# Recognition of a STAS/SEC14 domain by a minibinder

The target was a STAS/SEC14 domain-containing protein. Its binding site comprised an exposed strand, the neighbouring loops and two helices.

Target sequence: MMNPEPIEYTLRSYPRFPRYWYYPKFRLATWHPTGVLTDAVADQIIEFIEMQEHDQDELFDRYTDFSGLTKVRLKVNHIFEIARRRRSAREPVNSAFFADQPVTLSIAKMYEGLMERAMITVRVFEKRETAAEWLDVPLQILYPPSKKK

Starting minibinder: MKVRKIPVKDDELIYKLNNGSTITVPIPTDDDLELLIDIDLKTGELEVYYVDKDGNETEVELKEQ

Folding the sequences together gives this model.
Amino acid sequence: MMNPEPIEYTLRSYPRFPRYWYYPKFRLATWHPTGVLTDAVADQIIEFIEMQEHDQDELFDRYTDFSGLTKVRLKVNHIFEIARRRRSAREPVNSAFFADQPVTLSIAKMYEGLMERAMITVRVFEKRETAAEWLDVPLQILYPPSKKK
Amino acid sequence: MKVRKIPVKDDELIYKLNNGSTITVPIPTDDDLELLIDIDLKTGELEVYYVDKDGNETEVELKEQ
Repeated sequence: MMNPEPIEYTLRSYPRFPRYWYYPKFRLATWHPTGVLTDAVADQIIEFIEMQEHDQDELFDRYTDFSGLTKVRLKVNHIFEIARRRRSAREPVNSAFFADQPVTLSIAKMYEGLMERAMITVRVFEKRETAAEWLDVPLQILYPPSKKK
Repeated sequence: MKVRKIPVKDDELIYKLNNGSTITVPIPTDDDLELLIDIDLKTGELEVYYVDKDGNETEVELKEQ
């Protein structure tokens, strides 16, 4: 019998930040939210990123996967406040958003525009493959990690 | 807080869908009101509310263009 041989990469999970992971080999933080994206949930991604920035000396890229969302419930001004806060970052890193639905794509594109010319380079992708190519990471880590057996 | 640089008009936000449709959402004239978008991603239904400083929500009548 031939074994399937996917590469398993070391990842970190965080009890206070569910659905967030960090891959040290690739210096990549990933987020795979499900359910409703509210202002509070959007604040948690920012809190996680800022915690990682404070606790680590190394720069890291970010990947946000909107494909698991079922609803968006956001104040428009809150999105602008997040962008204003994130434009103050001084480290040149990449932030990829994956959105495969028209509405989530439009919201991600609005944020991309708000972050134009910031030190954080934001780009939006309709396919995981193109996000993986841009981030220079294996495609498999851009899918939600499997549940532990 | 006032944000006016995304819309085509000074007093409206224009939300463009991938299928070419647009939804026009008026920017509140009262600085104490915020705009809340509520989108069901399985049906594509969009609802918009004004939210006051006490958290009360009032549904905005939408016009599709």

On the target, the strand ran from K71 to K75, alternating basic and hydrophobic side chains. One helix carried V76, N77, F80 and E81, and the other P102, V103, T104, S106, I107 and M110. The 65-residue binder paired its fourth strand with the target's strand; all residues numbered above 65 belong to the target.

Every structure and outcome here was computed, and none rests on a binding measurement. Each variant was made from and compared with the baseline, the best design up to that point.

## 1. D38->A and E57->Y

Binder D38 had formed salt bridges with target K71 and R73, and E57, in the sixth strand, another with R73. With both acids replaced, the modelled interface deteriorated sharply. No reliable pose emerged, plausibly because the basic strand had lost countercharges, although the two effects could not be separated.

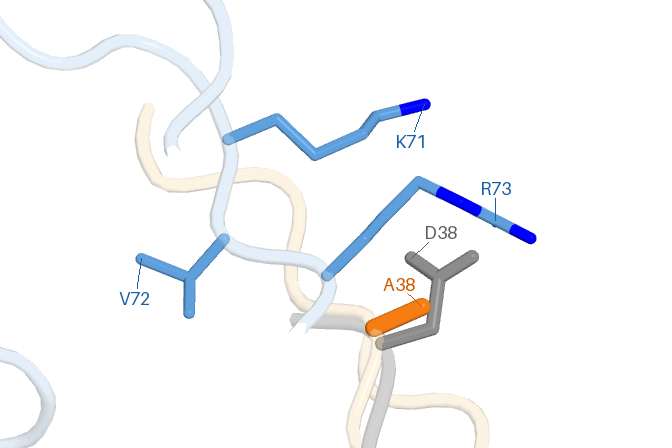
D38->A beside target K71, V72 and R73, with the old side chain gray, the new one orange and target residues blue. Dashes in these pictures mark polar contacts in a single prediction; the discussion ignores those that don't recur across predictions.

## 2. I6->V and E34->M

In the binder's first strand, I6 had rested on target M110, while E34, in the fourth, had a salt bridge with K75. A large deterioration of the modelled interface followed these edits. The binder's placement became uncertain, leaving open whether the smaller side chain or the missing charge mattered more.

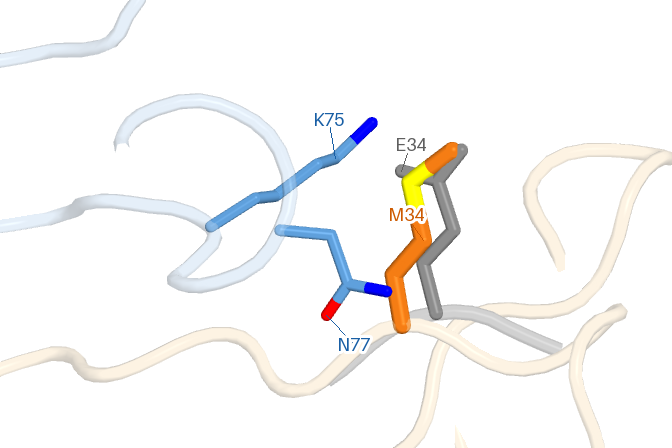
E34->M with target K75 and N77.

## 3. L41->S and K42->F

Both edits fell in the loop after the pairing strand, where L41 had nestled among target L69, T70, K71, V72, V103 and T104, and K42 had leaned on T70. The modelled interface deteriorated severely, and no dependable pose remained. Serine was probably too small and polar for the leucine's niche, though phenylalanine may have contributed.

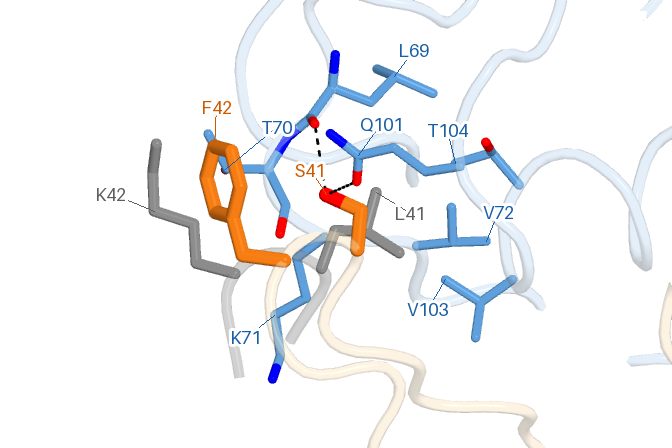
L41->S and K42->F with target L69 to V72, Q101, V103 and T104.

## 4. Y49->M and E57->V

This variant altered two neighbours of target R73: Y49 had grazed it from the fifth strand, and E57 had paired with its charge. The modelled interface deteriorated. Without a trustworthy pose, disruption around the arginine was only a possible explanation.

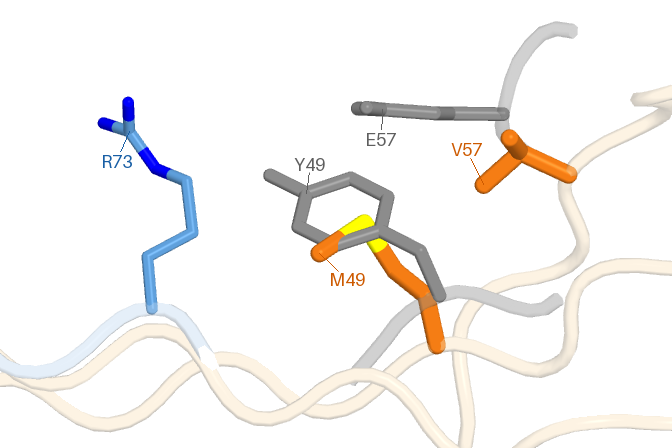
Y49->M and E57->V with target R73.

## 5. I6->F

An aromatic ring replaced the isoleucine that had lain against target M110. The modelled interface improved, and the variant became the baseline. The contacts did not explain the gain: F6 had no persistent partner, E34 lost its salt bridge with K75, and L41 lost contact with V103.

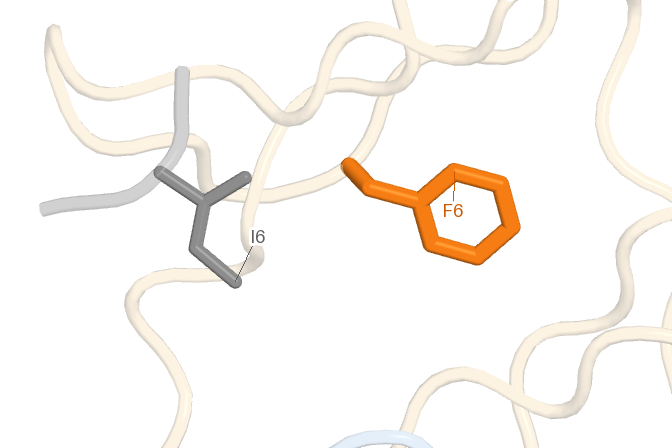
I6->F, with no target residue near enough to draw.

## 6. E57->P

Proline took the place of the sixth-strand glutamate that had bridged to target R73. This edit alone made the modelled interface deteriorate greatly, and the binder could not be placed reliably. Besides removing the charge, proline lacks an amide hydrogen and restricts the backbone, so it may have distorted the strand.

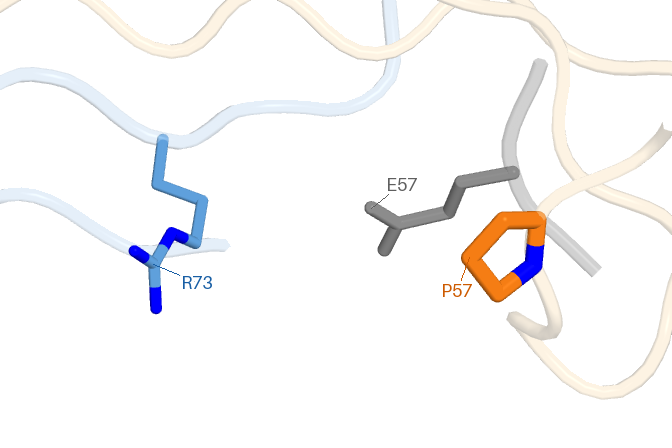
E57->P with target R73.

## 7. K16->I and E34->K

In the baseline, second-strand K16 had touched target P102 and made backbone hydrogen bonds with V103 and S106, while E34 lay against N77. The modelled interface improved, so both edits were kept.

The binder shifted, leaving I16 without a lasting contact and K34 against K75 and N77. Binder L35 gained a backbone hydrogen bond to N77 and L41 reached Q101 and V103, while some packing on V76 and V72 was lost. The new seating may have been the benefit, but neither edit could be credited alone.

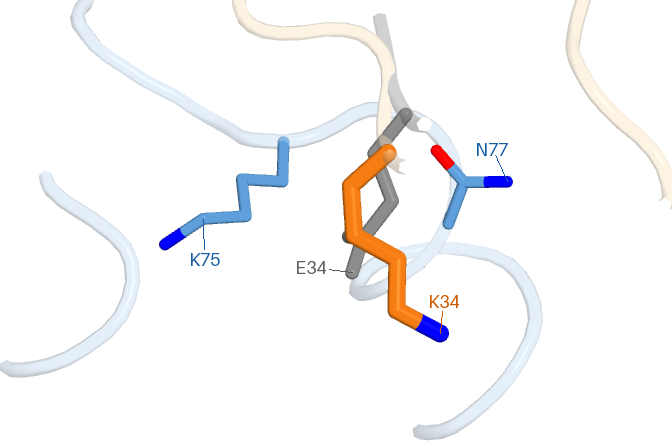
E34->K with target K75 and N77.

## 8. L33->F and L41->M

Fourth-strand L33 had only brushed target N77, whereas L41 had filled the niche between the target's strand and the helix bearing V103. Here the modelled interface deteriorated. F33 stayed peripheral, and M41 kept the backbone hydrogen bond with T70 but no longer touched L69 or V72. Branched leucine seemed to fit better than linear methionine.

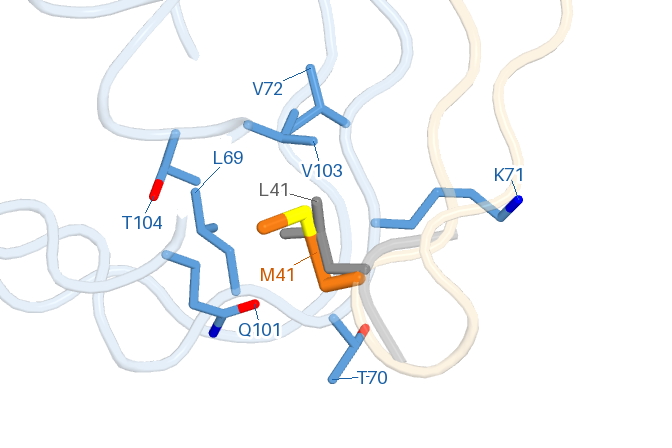
L41->M with target L69 to V72, Q101, V103 and T104.

## 9. V3->I and F6->N

Near the binder's amino terminus, V3 had skimmed target V103, and F6 had by now settled against S106. The modelled interface was essentially unchanged, and the baseline stood. I3 made a backbone hydrogen bond to S106 and N6 had no stable contact, while binder K5 met F80 and L13 met V76. These gains perhaps offset the loss of the ring.

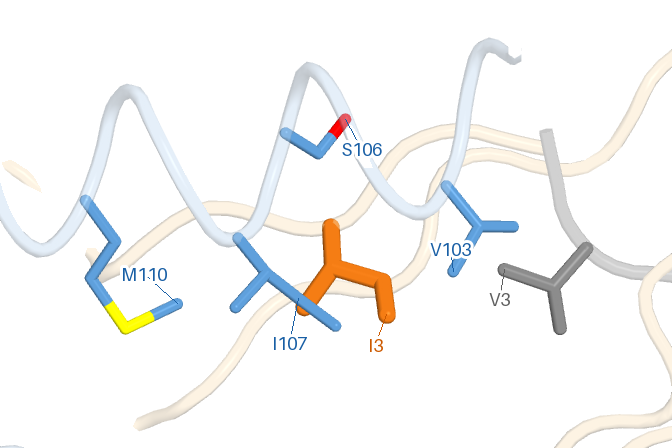
V3->I with target V103, S106, I107 and M110.

## 10. P28->Y and D38->P

The backbone of loop residue P28 had hydrogen-bonded to target N77, and D38 had engaged K71 and R73. On their replacement the modelled interface deteriorated steeply, with no credible pose. Proline in the pairing strand was a likely cause, since it would remove the charge and strain the backbone, but it was not tested alone.

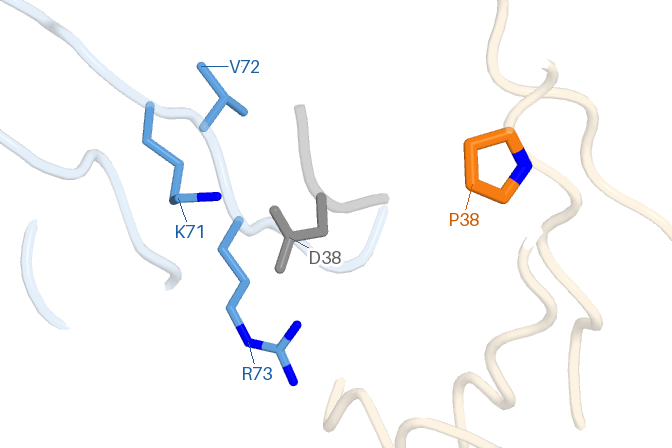
D38->P with target K71, V72 and R73.

## 11. R4->H and V48->A

Neither R4, in the first strand, nor V48, in the fifth, had touched the target consistently. The modelled interface improved, and both edits entered the baseline. H4 made a backbone hydrogen bond to target S106, L35 regained V76, and A48 remained without a partner. A small change in seating could account for this, though the responsible edit was unclear.

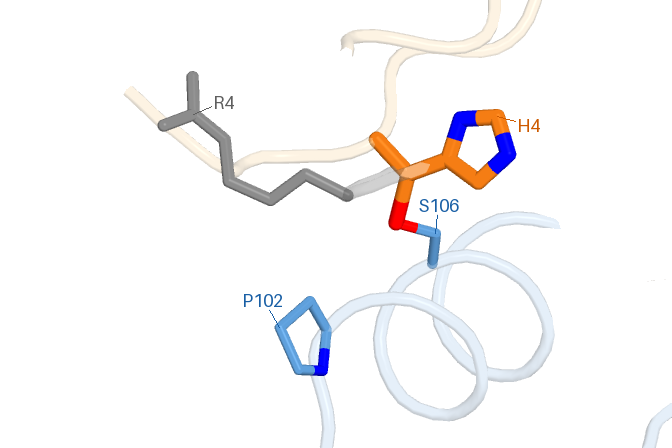
R4->H with target P102 and S106.

## 12. D40->E and L41->G

D40, at the end of the pairing strand, had lightly touched target T70 and K71, beside L41 in its niche. The modelled interface deteriorated markedly. E40 remained marginal, and G41 preserved the hydrogen bond with T70 but none of the leucine's packing. Elsewhere, binder V8 reached F80 and P28 lost its bond to N77. The emptied niche was the likeliest cause, suggesting that backbone pairing alone was insufficient there.

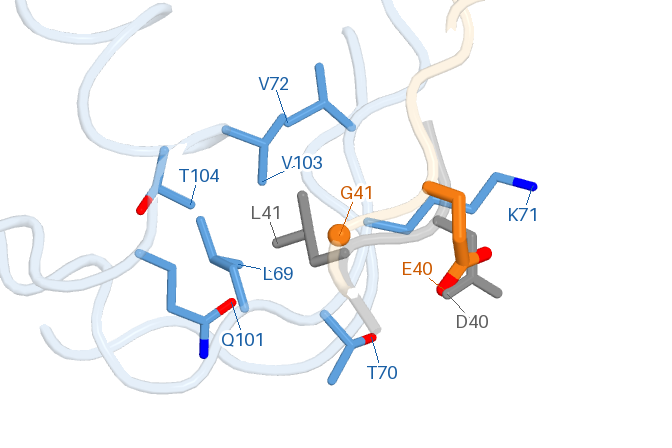
D40->E and L41->G with target L69 to V72, Q101, V103 and T104.

## 13. L36->M and D40->V

Within the pairing strand, L36 had lain across target R73, L74 and K75, and D40 at the fringe of T70 and K71. These edits brought a severe deterioration of the modelled interface. No pose was secure enough to interpret, but either altered packing or the loss of an acid near K71 might have been responsible.

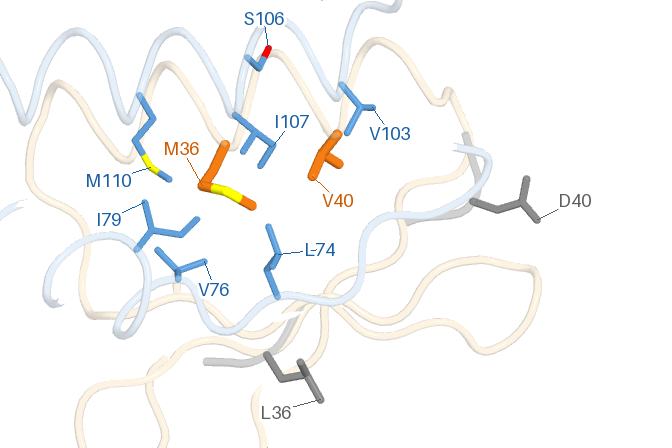
L36->M and D40->V, shown with target residues including L74, V76, V103 and I107.

## 14. K5->S

Serine replaced a first-strand lysine that had lacked a regular target partner. The modelled interface improved, and the edit was carried forward. S5 itself only grazed target S106, but binder F6 gained a backbone hydrogen bond to that residue and M1 met P102, while L41 lost T104. A shorter, uncharged side chain may have let the strand settle against the helix.

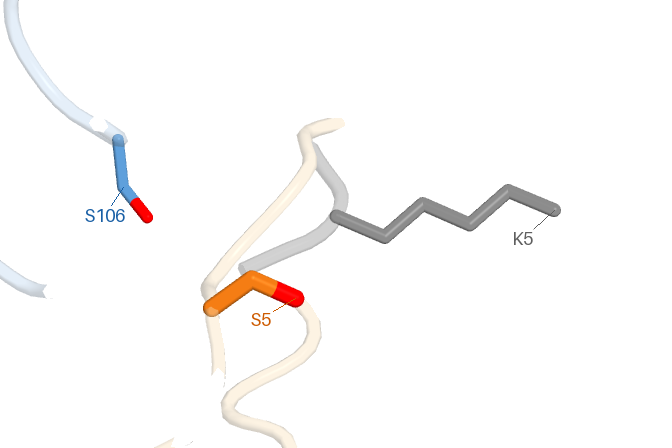
K5->S with target S106.

## 15. P7->Y and N56->K

P7, in the first strand, and N56, in the sixth, had made no sustained contact with the target. An improvement in the modelled interface made this variant the baseline. Neither new residue engaged the target steadily, but binder H4 and S5 replaced M1 against P102, and F6 left V103. The effect was presumably indirect, perhaps a relaxation of the first strand without proline.

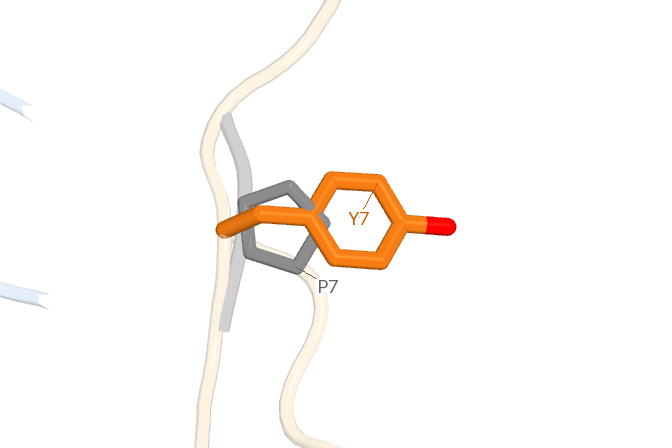
P7->Y, with no target residue within drawing distance.

## 16. K42->Y and E57->Y

Tyrosines replaced K42, by now only glancing off target T70, and E57, still bridged to R73. The modelled interface held about level, and neither edit was adopted. Each tyrosine merely brushed the old partner, while binder I27 gained contact with V76. The E57 salt bridge thus appeared dispensable in this setting, pointing to D38->A and L41->S as the likelier causes in variants 1 and 3.

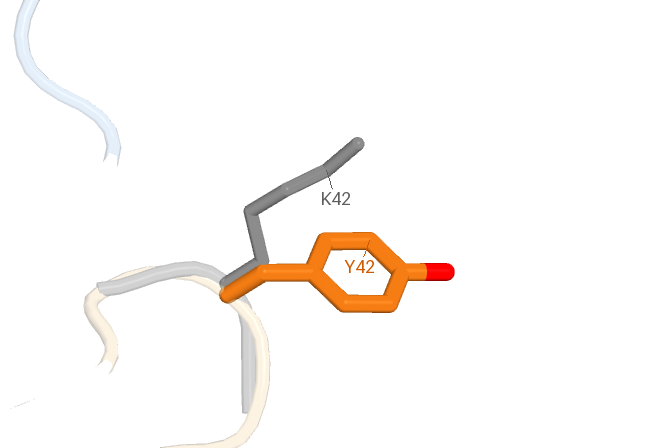
K42->Y, with no target residue close enough to show.

## 17. G44->K and Y49->F

In the fifth strand, G44 had been without a steady partner and Y49 had just reached target R73. The modelled interface showed little change, so the baseline was retained. K44 hydrogen-bonded to Q101 as L41 lost its contact there, possibly an even exchange. F49 grazed R73 much as tyrosine had.

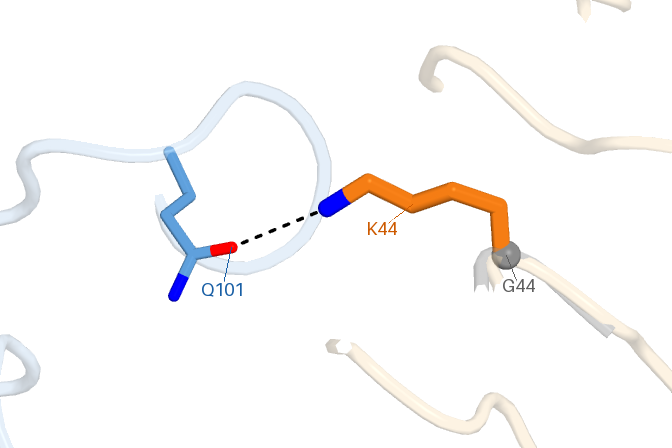
G44->K with target Q101.

## The resulting design and the target's preferences

Variant 15 was the best overall, with a confidently predicted interface greatly improved over the start. It carried R4->H, K5->S, I6->F, P7->Y, K16->I, E34->K, V48->A and N56->K.

Final sequence: MKVHSFYVKDDELIYILNNGSTITVPIPTDDDLKLLIDIDLKTGELEAYYVDKDGKETEVELKEQ

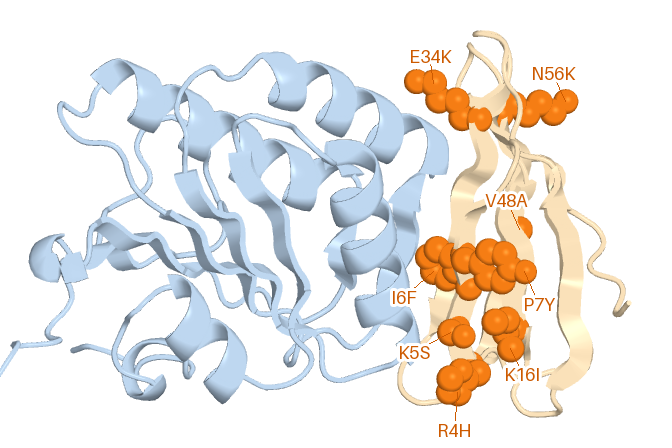
The final complex, with the target pale blue, the binder pale orange and side chains that differ from the start as orange spheres.

The predictions favored a binder built around a regular pairing strand, with the backbones of L35, I37, I39 and the following L41 bonded to target V76, L74, V72 and T70, respectively. The preferred side chains were leucine at 36 across the target's strand, an acid at 38 facing K71 and R73, and a branched hydrophobic leucine in the niche at 41. Lysine suited position 34, where it ultimately formed a salt bridge with target E81. These side-chain preferences were all inferred from paired edits.

Against the target's P102 to M110 helix, the predictions favored histidine at 4, a small serine at 5 and phenylalanine at 6. That ring finally lay on S106, I107 and M110, although one earlier variant had tolerated its loss. Hydrophobic V8 and I27 covered target M110 and F80, while positions 42, 44, 49 and 57 accepted some substitutions without benefit. The changes to avoid, by these predictions, were proline at strand positions 38 and 57, loss of the acid at 38, and replacement of the leucines at 36 and especially 41.